# Substitutions in a nanobody modelled against a PucR helix-turn-helix protein

The starting design was a nanobody modelled against a PucR C-terminal helix-turn-helix domain-containing protein from Actinomycetes, possibly a single domain of it. All structures and outcomes described here were computed, and none was measured.

Target sequence: MPRGTSEVVPVTDRLPEVLLGASPEVAAVLVERTVGPILSQPPHLAAVLLETLRALITHHGSPTHAAEQLFCHRNTVIYRMRQIEQLTGRSLQDPRDRLLLTLGEMAAPVLAT

Starting nanobody sequence: QVQLVESGGGLVQAGGSLRLSCAASGFTFSYGYMGWYRQAPGKEREFVAAIQIYSGNTYYADSVKGRFTISRDNAKNTVYLQMNSLKPEDTAVYYCAVIDVFRYTGGGEYAYWGQGTQVTVSS

A model of the two together, with the target as the first chain:
Amino acid sequence: MPRGTSEVVPVTDRLPEVLLGASPEVAAVLVERTVGPILSQPPHLAAVLLETLRALITHHGSPTHAAEQLFCHRNTVIYRMRQIEQLTGRSLQDPRDRLLLTLGEMAAPVLAT
Amino acid sequence: QVQLVESGGGLVQAGGSLRLSCAASGFTFSYGYMGWYRQAPGKEREFVAAIQIYSGNTYYADSVKGRFTISRDNAKNTVYLQMNSLKPEDTAVYYCAVIDVFRYTGGGEYAYWGQGTQVTVSS
Repeated sequence: MPRGTSEVVPVTDRLPEVLLGASPEVAAVLVERTVGPILSQPPHLAAVLLETLRALITHHGSPTHAAEQLFCHRNTVIYRMRQIEQLTGRSLQDPRDRLLLTLGEMAAPVLAT
Repeated sequence: QVQLVESGGGLVQAGGSLRLSCAASGFTFSYGYMGWYRQAPGKEREFVAAIQIYSGNTYYADSVKGRFTISRDNAKNTVYLQMNSLKPEDTAVYYCAVIDVFRYTGGGEYAYWGQGTQVTVSS
């Protein structure tokens, strides 16, 4: 690949997105069983909870590090995390549930394309 | 690119009705929202109503519940806002929005906006 400023990103760097795009029926089920209940909230609440979910995923379930990223108090993240867990039935302290939530969050934009 | 065209605004007496329309094109996300916001002079833009594209679920600000109804024509990517029992405090520029909740980053823009249509409710 030539210079980094115009470098094309290989498809192998996006395998989860490619897999989800190749299996739209499975991707839809993933969305419905993970982030779907969040998407059934009013739009601002859905947006805030999805932002918080992404931060928690990035920081392996740590409310402290997620709060640093979100520029809010740790207790605000804990409150939002409880809302995410109640809505989705998934725990952000369970690695399997975090994987499912990650895949669901990735799948929803892919299905829009 | 997303394009949004509002219509249906105008001048109406208190207690009257108006129907706003918004034709949208150039978007492809299935789990977004379409909605209406409004901005009165000297005030911040505020949420009025939204419909979730996938589920059809509707959401309303408390100030308009029971008076306004949002609906969508999926075949034409058009949303409507039926505004009944209008009050002078409903006077504002009404903006159609397409809202991508997956793009929200705490201060970043996550909605695409129309140009706005004026609604004026006289007492």

Residues are numbered sequentially along each chain, not by an antibody scheme. The nanobody's Y33, A50, Y59 and I99 gathered around target P43, while CDR3 lay along the helix bearing target A46, A47, L50 and E51. Binder Y31 and F102 reached a nonpolar patch around target L39 and A108. Each mutant was made from the working design, the best so far, and compared with it.

## 1. E109D

Binder E109, in CDR3, had no steady contact with the target. Shortening it to aspartate left predicted binding unaltered, and the working design stood. D109 also made no lasting contact, so the side chain's length probably mattered little.

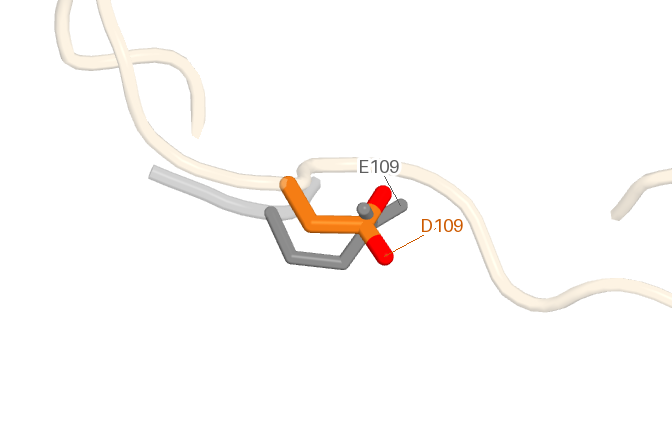
E109D, with no target residue near enough to draw; close-ups show old side chains in gray, new ones in orange and target residues in blue. Dashes in these pictures mark polar contacts in a single prediction; the description keeps to bonds found in a majority of the models.

## 2. F102H

Binder F102, in CDR3, packed against target L39, L50, E105, A108 and P109. With histidine in its place, predicted engagement was far worse, and the mutant was dropped. No reliable pose emerged. A smaller, more polar ring presumably suited this largely hydrophobic pocket poorly.

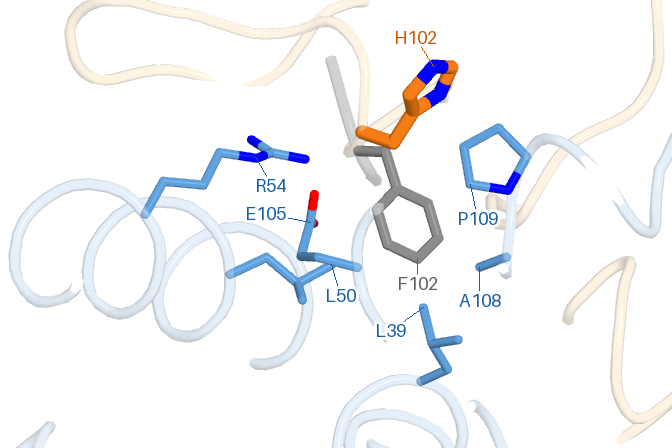
F102H among target L39, L50, E105, A108 and P109.

## 3. Y33Q

In CDR1, binder Y33 hydrogen-bonded to the backbone of target L39 and Q41 and rested on P42, P43 and A46. On changing it to glutamine, predicted binding fell sharply, and the mutant could not be placed with confidence. Glutamine can form hydrogen bonds, but it probably missed the flat ring that lay against the prolines.

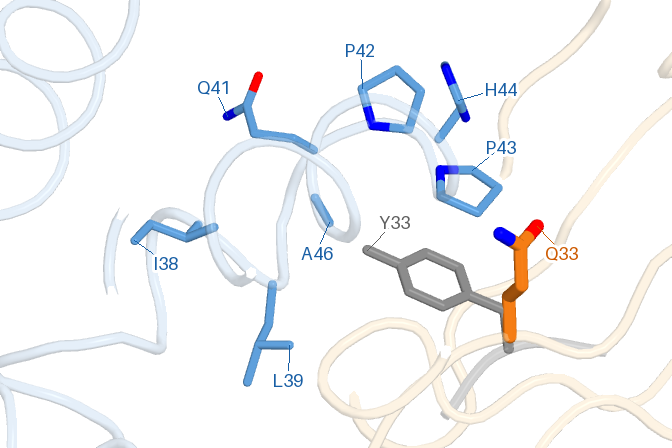
Y33Q laid onto the earlier pose, beside target L39, Q41, P42, P43 and A46.

## 4. F102T

Threonine replaced binder F102, whose ring lay between target L39, L50 and P109. The result was much weaker predicted binding, without a dependable pose. A short, partly polar side chain would probably leave the pocket unfilled.

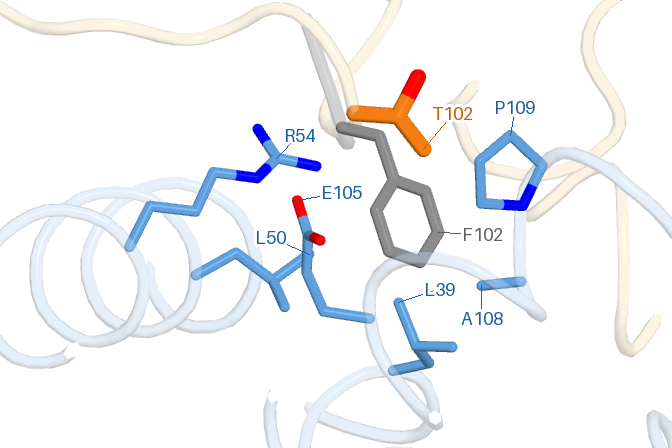
F102T near target L39, L50, A108 and P109.

## 5. Y31F/A50V/Y104F/Y110D

Binder Y31 touched target V31, L39, A108 and L111, and binder A50 touched P43. In CDR3, Y104 lay on target H44, A47, V48 and E51, its backbone bonded to R54, and Y110 met A47. With all four substituted, the target was predicted to be engaged far less well. No pose was secure. Crowding at P43 or a charge beside A47 might have contributed, but no substitution was isolated.

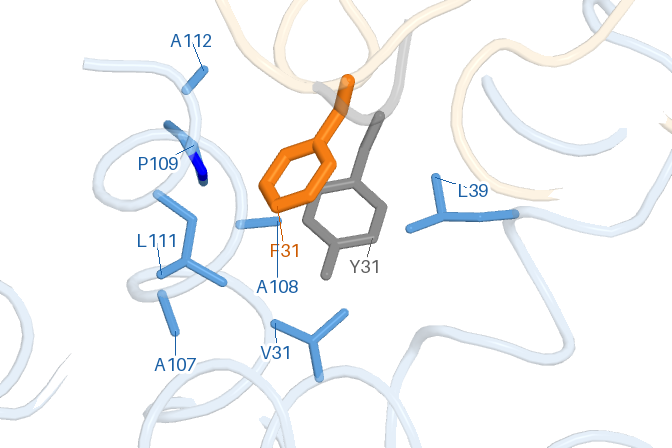
Y31F laid onto the earlier pose, near target V31, L39, A108 and L111.

## 6. V101P

Binder V101, in CDR3, contacted target P43, A46, A47 and L50. When it became proline, predicted binding rose, and this mutant became the working design. P101 kept A46, A47 and L50 but lost P43, so added contacts did not explain the gain. Proline may have stiffened the loop beside binder F102 while remaining nonpolar.

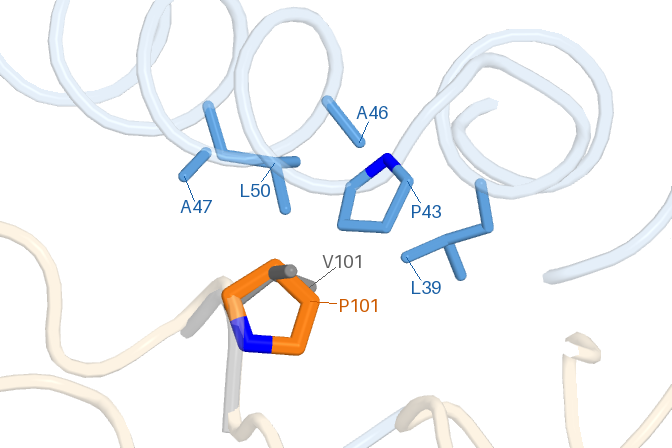
V101P with target L39, P43, A46, A47 and L50.

## 7. S30R

Binder S30, in CDR1, only grazed target L111 and A112. Arginine there produced tighter predicted binding and was carried forward. R30 packed on L111 and T113, made a backbone-to-backbone hydrogen bond with L111 and bonded to the backbone of A112. Its length and hydrogen-bond donors plausibly helped it hold the target's C-terminal tail.

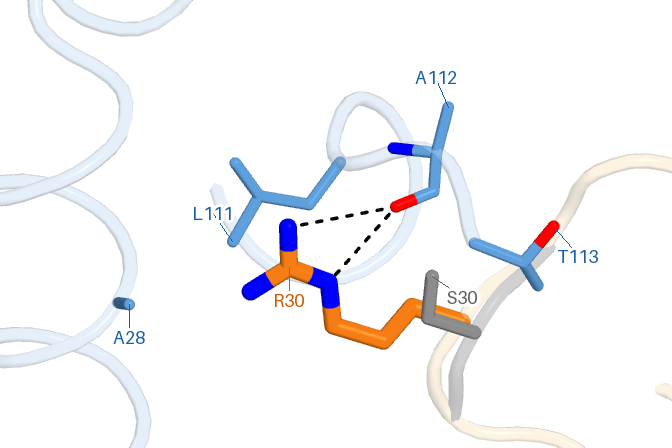
S30R beside target L111, A112 and T113.

## 8. E109D

Binder E109, still without a stable contact, was shortened in the new background. The target was predicted to be engaged as well as before, and the substitution was not adopted. D109 again found no regular partner.

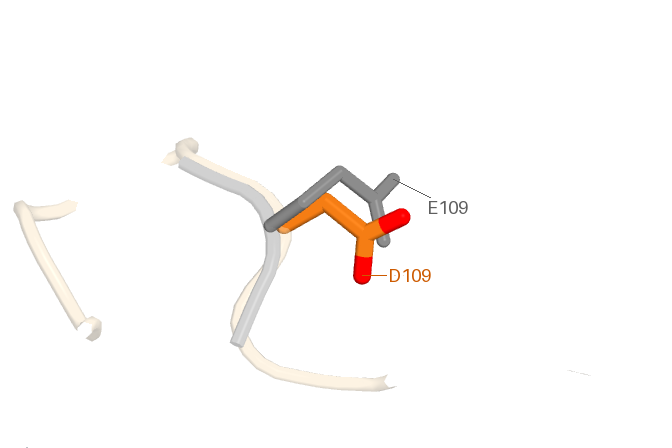
E109D, with no target residue close enough to appear.

## 9. R30P/Y31V/P101S/Y104F

Binder R30 held the target's tail, Y31 covered the patch around target L39, and P101 and Y104 lay on the helix around target A47. On making these substitutions, predicted binding dropped steeply, and no convincing pose remained. Both CDR1 and CDR3 had been altered, so the loss could not be assigned to one position.

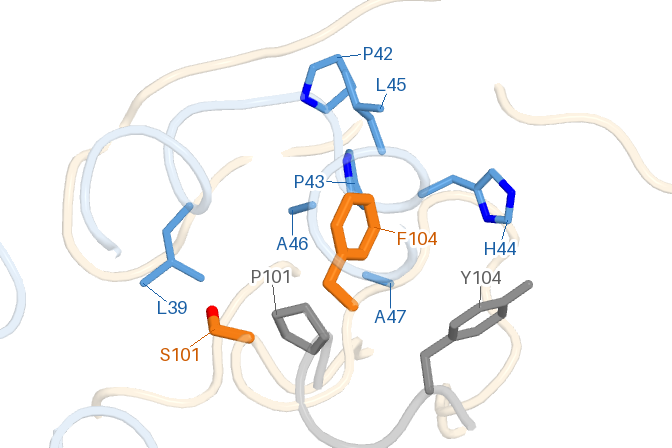
Y104F and P101S laid onto the earlier pose, near target P43, H44, A46 and A47.

## 10. F102Y

Binder F102, now touching target L39, L50, A108 and P109, received a hydroxyl group. This gave weaker predicted binding, and phenylalanine was retained. Y102 packed on target E105 and hydrogen-bonded to its backbone but lost L39, while binder Y110 gained packing on H44. The new bond apparently did not repay the cost of a polar group in this pocket.

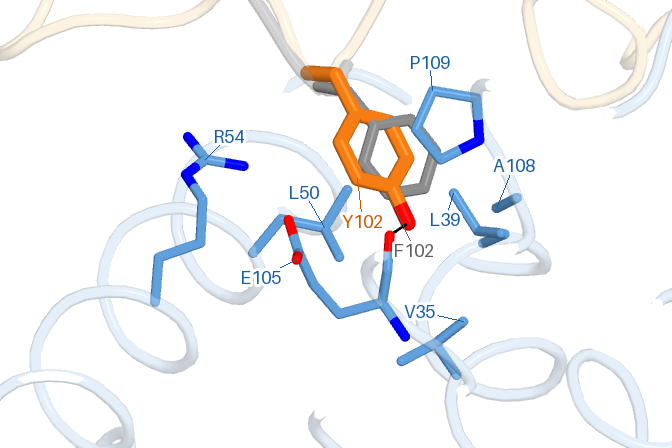
F102Y among target L39, L50, E105, A108 and P109.

## 11. T28R/P101V/Y104R/Y110L

Binder T28 hydrogen-bonded through its backbone to target T113. P101 and Y104 lay along the target helix, and Y110 touched A47 and by now bonded to H44. With these substitutions in place, predicted engagement was worse, and the mutant was discarded. R28 merely packed on A112, V101 kept the proline's contacts, R104 had no steady partner and L110 just brushed A47. Binder G106 also lost its backbone bond to target E51. Looser contact with the helix and the reversal of V101P probably both contributed.

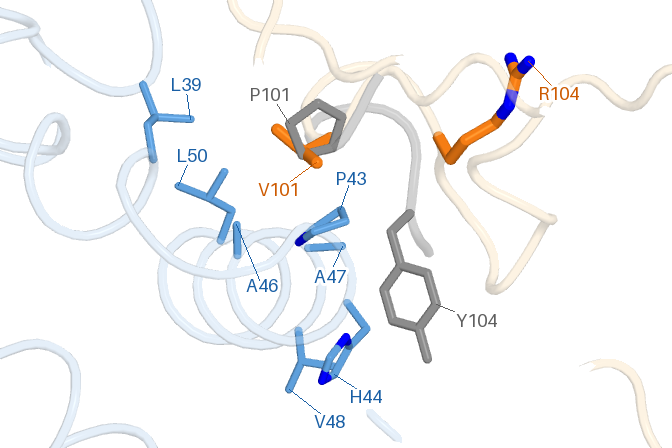
P101V and Y104R near target H44, A46, A47, V48 and L50.

## 12. R30S/Y33F/Y54N/Y110F

Binder R30, Y33 and Y110 made hydrogen bonds to the target's tail, its L39 and Q41 backbone, and H44, respectively; Y54, in CDR2, had no consistent contact. When all four were changed, predicted binding stayed about level, and the working design was kept.

S30 only skimmed A112 and N54 found no partner. F33 packed on P43 and A46, and F110 on P43 and H44, without the tyrosines' hydrogen bonds. Binder P101 gained a backbone bond to target R54 but lost A46, while I99 lost P43 and Y104 lost H44. Retaining the rings may have sufficed, although gains could have masked losses.

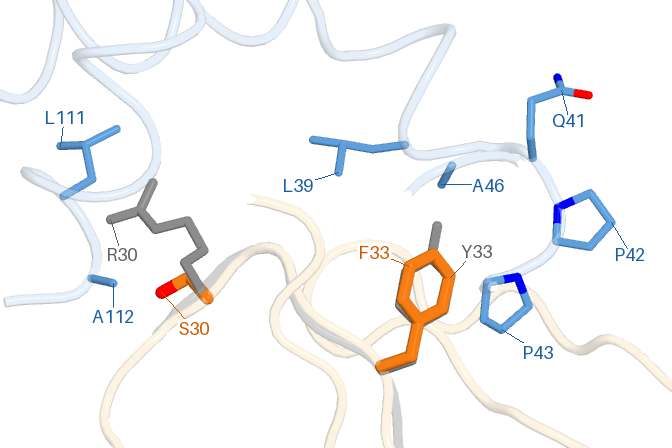
Y33F and R30S with target L39, P42, P43, A46, L111 and A112.

## 13. Y33I/F102I/T105K/Y110Q

Binder Y33, F102 and Y110 set their rings against target P43, L50 and A47, respectively, while T105 lightly touched target E51 and R54. The substitutions produced far weaker predicted binding and no trustworthy pose. Losing the rings was a likely cause, consistent with the single substitutions at binder positions 33 and 102.

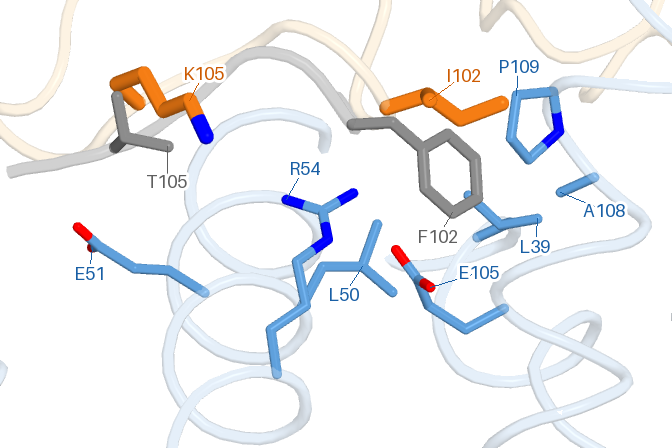
F102I and T105K near target L39, L50, E51, R54 and A108.

## 14. I53L/S55D/T105S/E109D

Binder I53, in CDR2, grazed target T113, and T105 grazed target E51 and R54; S55 and E109 had no steady contacts. With these substitutions, the target was predicted to be engaged better, and all were carried into the working design. D55 hydrogen-bonded to target S40, and binder Y110 gained packing on H44. L53 and D109 made no lasting contact, and S105 only brushed E51. A carboxylate suits a serine hydroxyl, making D55 a plausible contributor, but it was never tested alone.

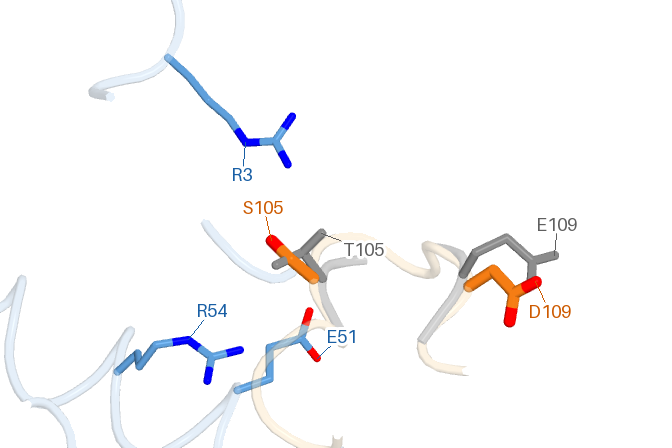
T105S and E109D with target R3, E51 and R54.

## 15. F29W/Q52E/Y104S/S105N

Binder Q52 bonded to the backbone of target L39, and Y104 spanned target H44 to E51; F29 skimmed the tail and S105 skimmed E51. On making these substitutions, predicted binding fell greatly, and the nanobody adopted a different pose. E52 packed on target Y79 and formed a salt bridge with R82, while W29, S104 and N105 had no stable contacts. Losing the amide donor at 52 and the bulk at 104 may have undermined the original site.

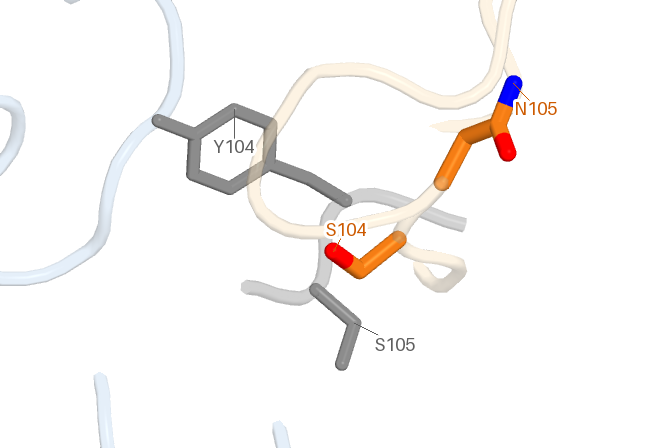
Y104S and S105N with the old binder laid onto the new pose, and no target residue near enough to draw.

## 16. Y33L

Leucine replaced binder Y33, which lay over target P42, P43 and A46 and bonded to the neighboring backbone. The outcome was far weaker predicted binding, with no credible pose. Since phenylalanine had been tolerated in combination, aromatic shape seemed to matter beyond hydrophobicity alone.

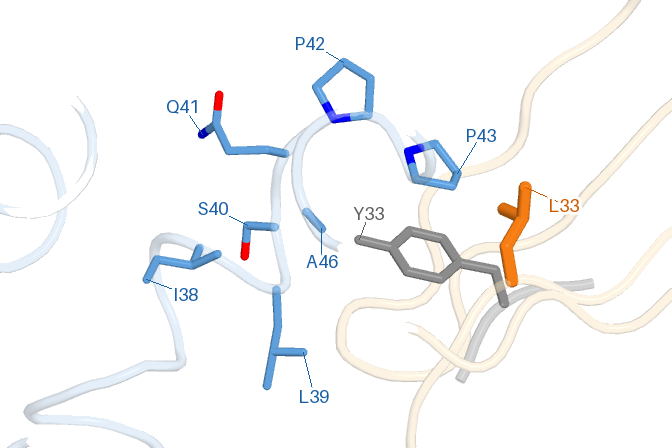
Y33L beside target L39, Q41, P42, P43 and A46.

## 17. P101S

Binder P101 rested on target A46, A47 and L50. With serine there, predicted engagement was far worse, and the pose was uncertain. Both valine and proline had supported the modelled complex, which suggested that this surface needed a nonpolar partner.

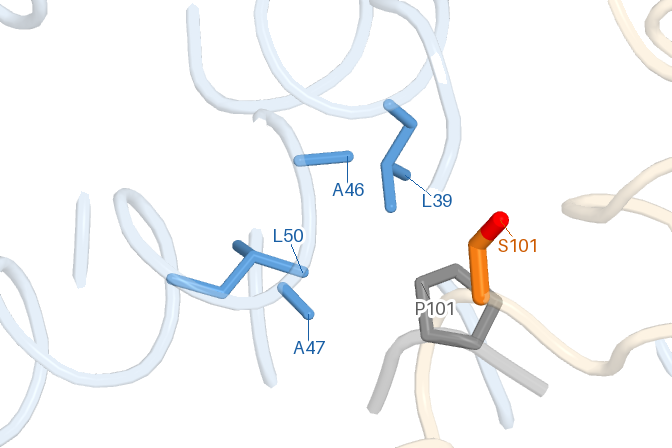
P101S near target L39, A46, A47 and L50.

## 18. Y104M

Binder Y104 packed on target H44, A47, V48 and E51, with a backbone bond to R54. When it became methionine, predicted binding held roughly steady, and tyrosine was retained. M104 kept all of these except H44, suggesting that a long nonpolar chain could replace the ring. At the target's tail, binder T28 gained a bond to the A112 backbone as R30 lost one, and T28 gave up its backbone-to-backbone bond with T113.

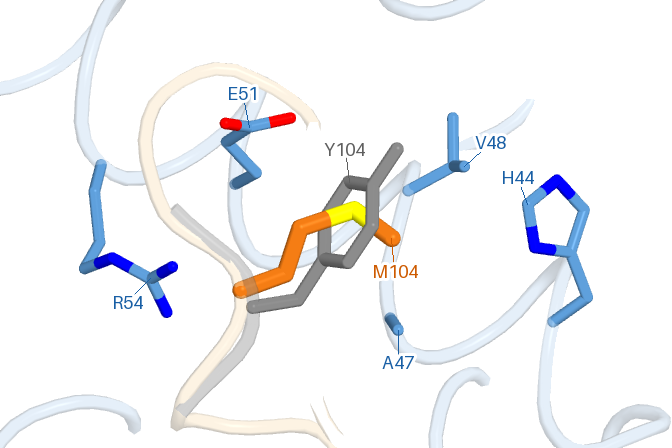
Y104M with target H44, A47, V48, E51 and R54.

## What the predictions favored

The best design was mutant 14, carrying S30R/I53L/S55D/V101P/T105S/E109D. It had a confidently modelled interface and was predicted to bind far better than the start.

Final sequence: QVQLVESGGGLVQAGGSLRLSCAASGFTFRYGYMGWYRQAPGKEREFVAAIQLYDGNTYYADSVKGRFTISRDNAKNTVYLQMNSLKPEDTAVYYCAVIDPFRYSGGGDYAYWGQGTQVTVSS

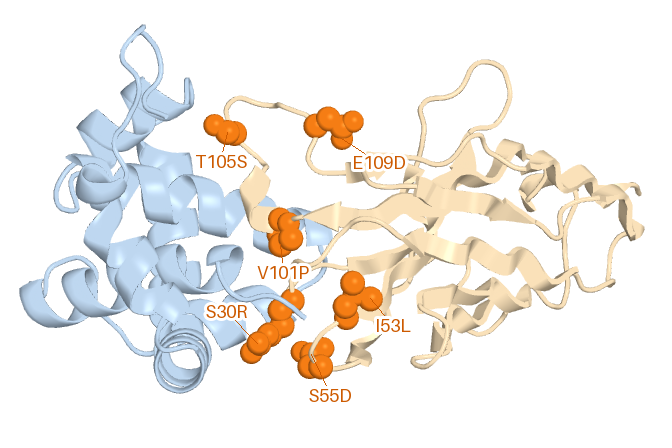
The final complex, with the target in pale blue, the binder in pale orange and side chains differing from the start as orange spheres.

The predictions favored a nonpolar core in the binder: phenylalanine at 102 for the pocket of target L39, L50, A108 and P109, an aromatic ring at 33 over P43, and proline, ahead of valine, at 101 against A46, A47 and L50. Position 104 accepted tyrosine or methionine along the target helix. Binder Y31, Y59 and Y110 added further packing, though their individual importance was untested.

At the rim, the predictions favored polar residues: binder R30 at the target's tail and, less certainly, D55 beside target S40. The benefit of R30 depended on context or could be offset, since one combination reversed it without loss. Glutamate and aspartate served equally at binder position 109.

The substitutions to avoid, on these predictions, were smaller or more polar residues at binder position 102, even tyrosine, non-aromatic residues at 33, and serine at 101.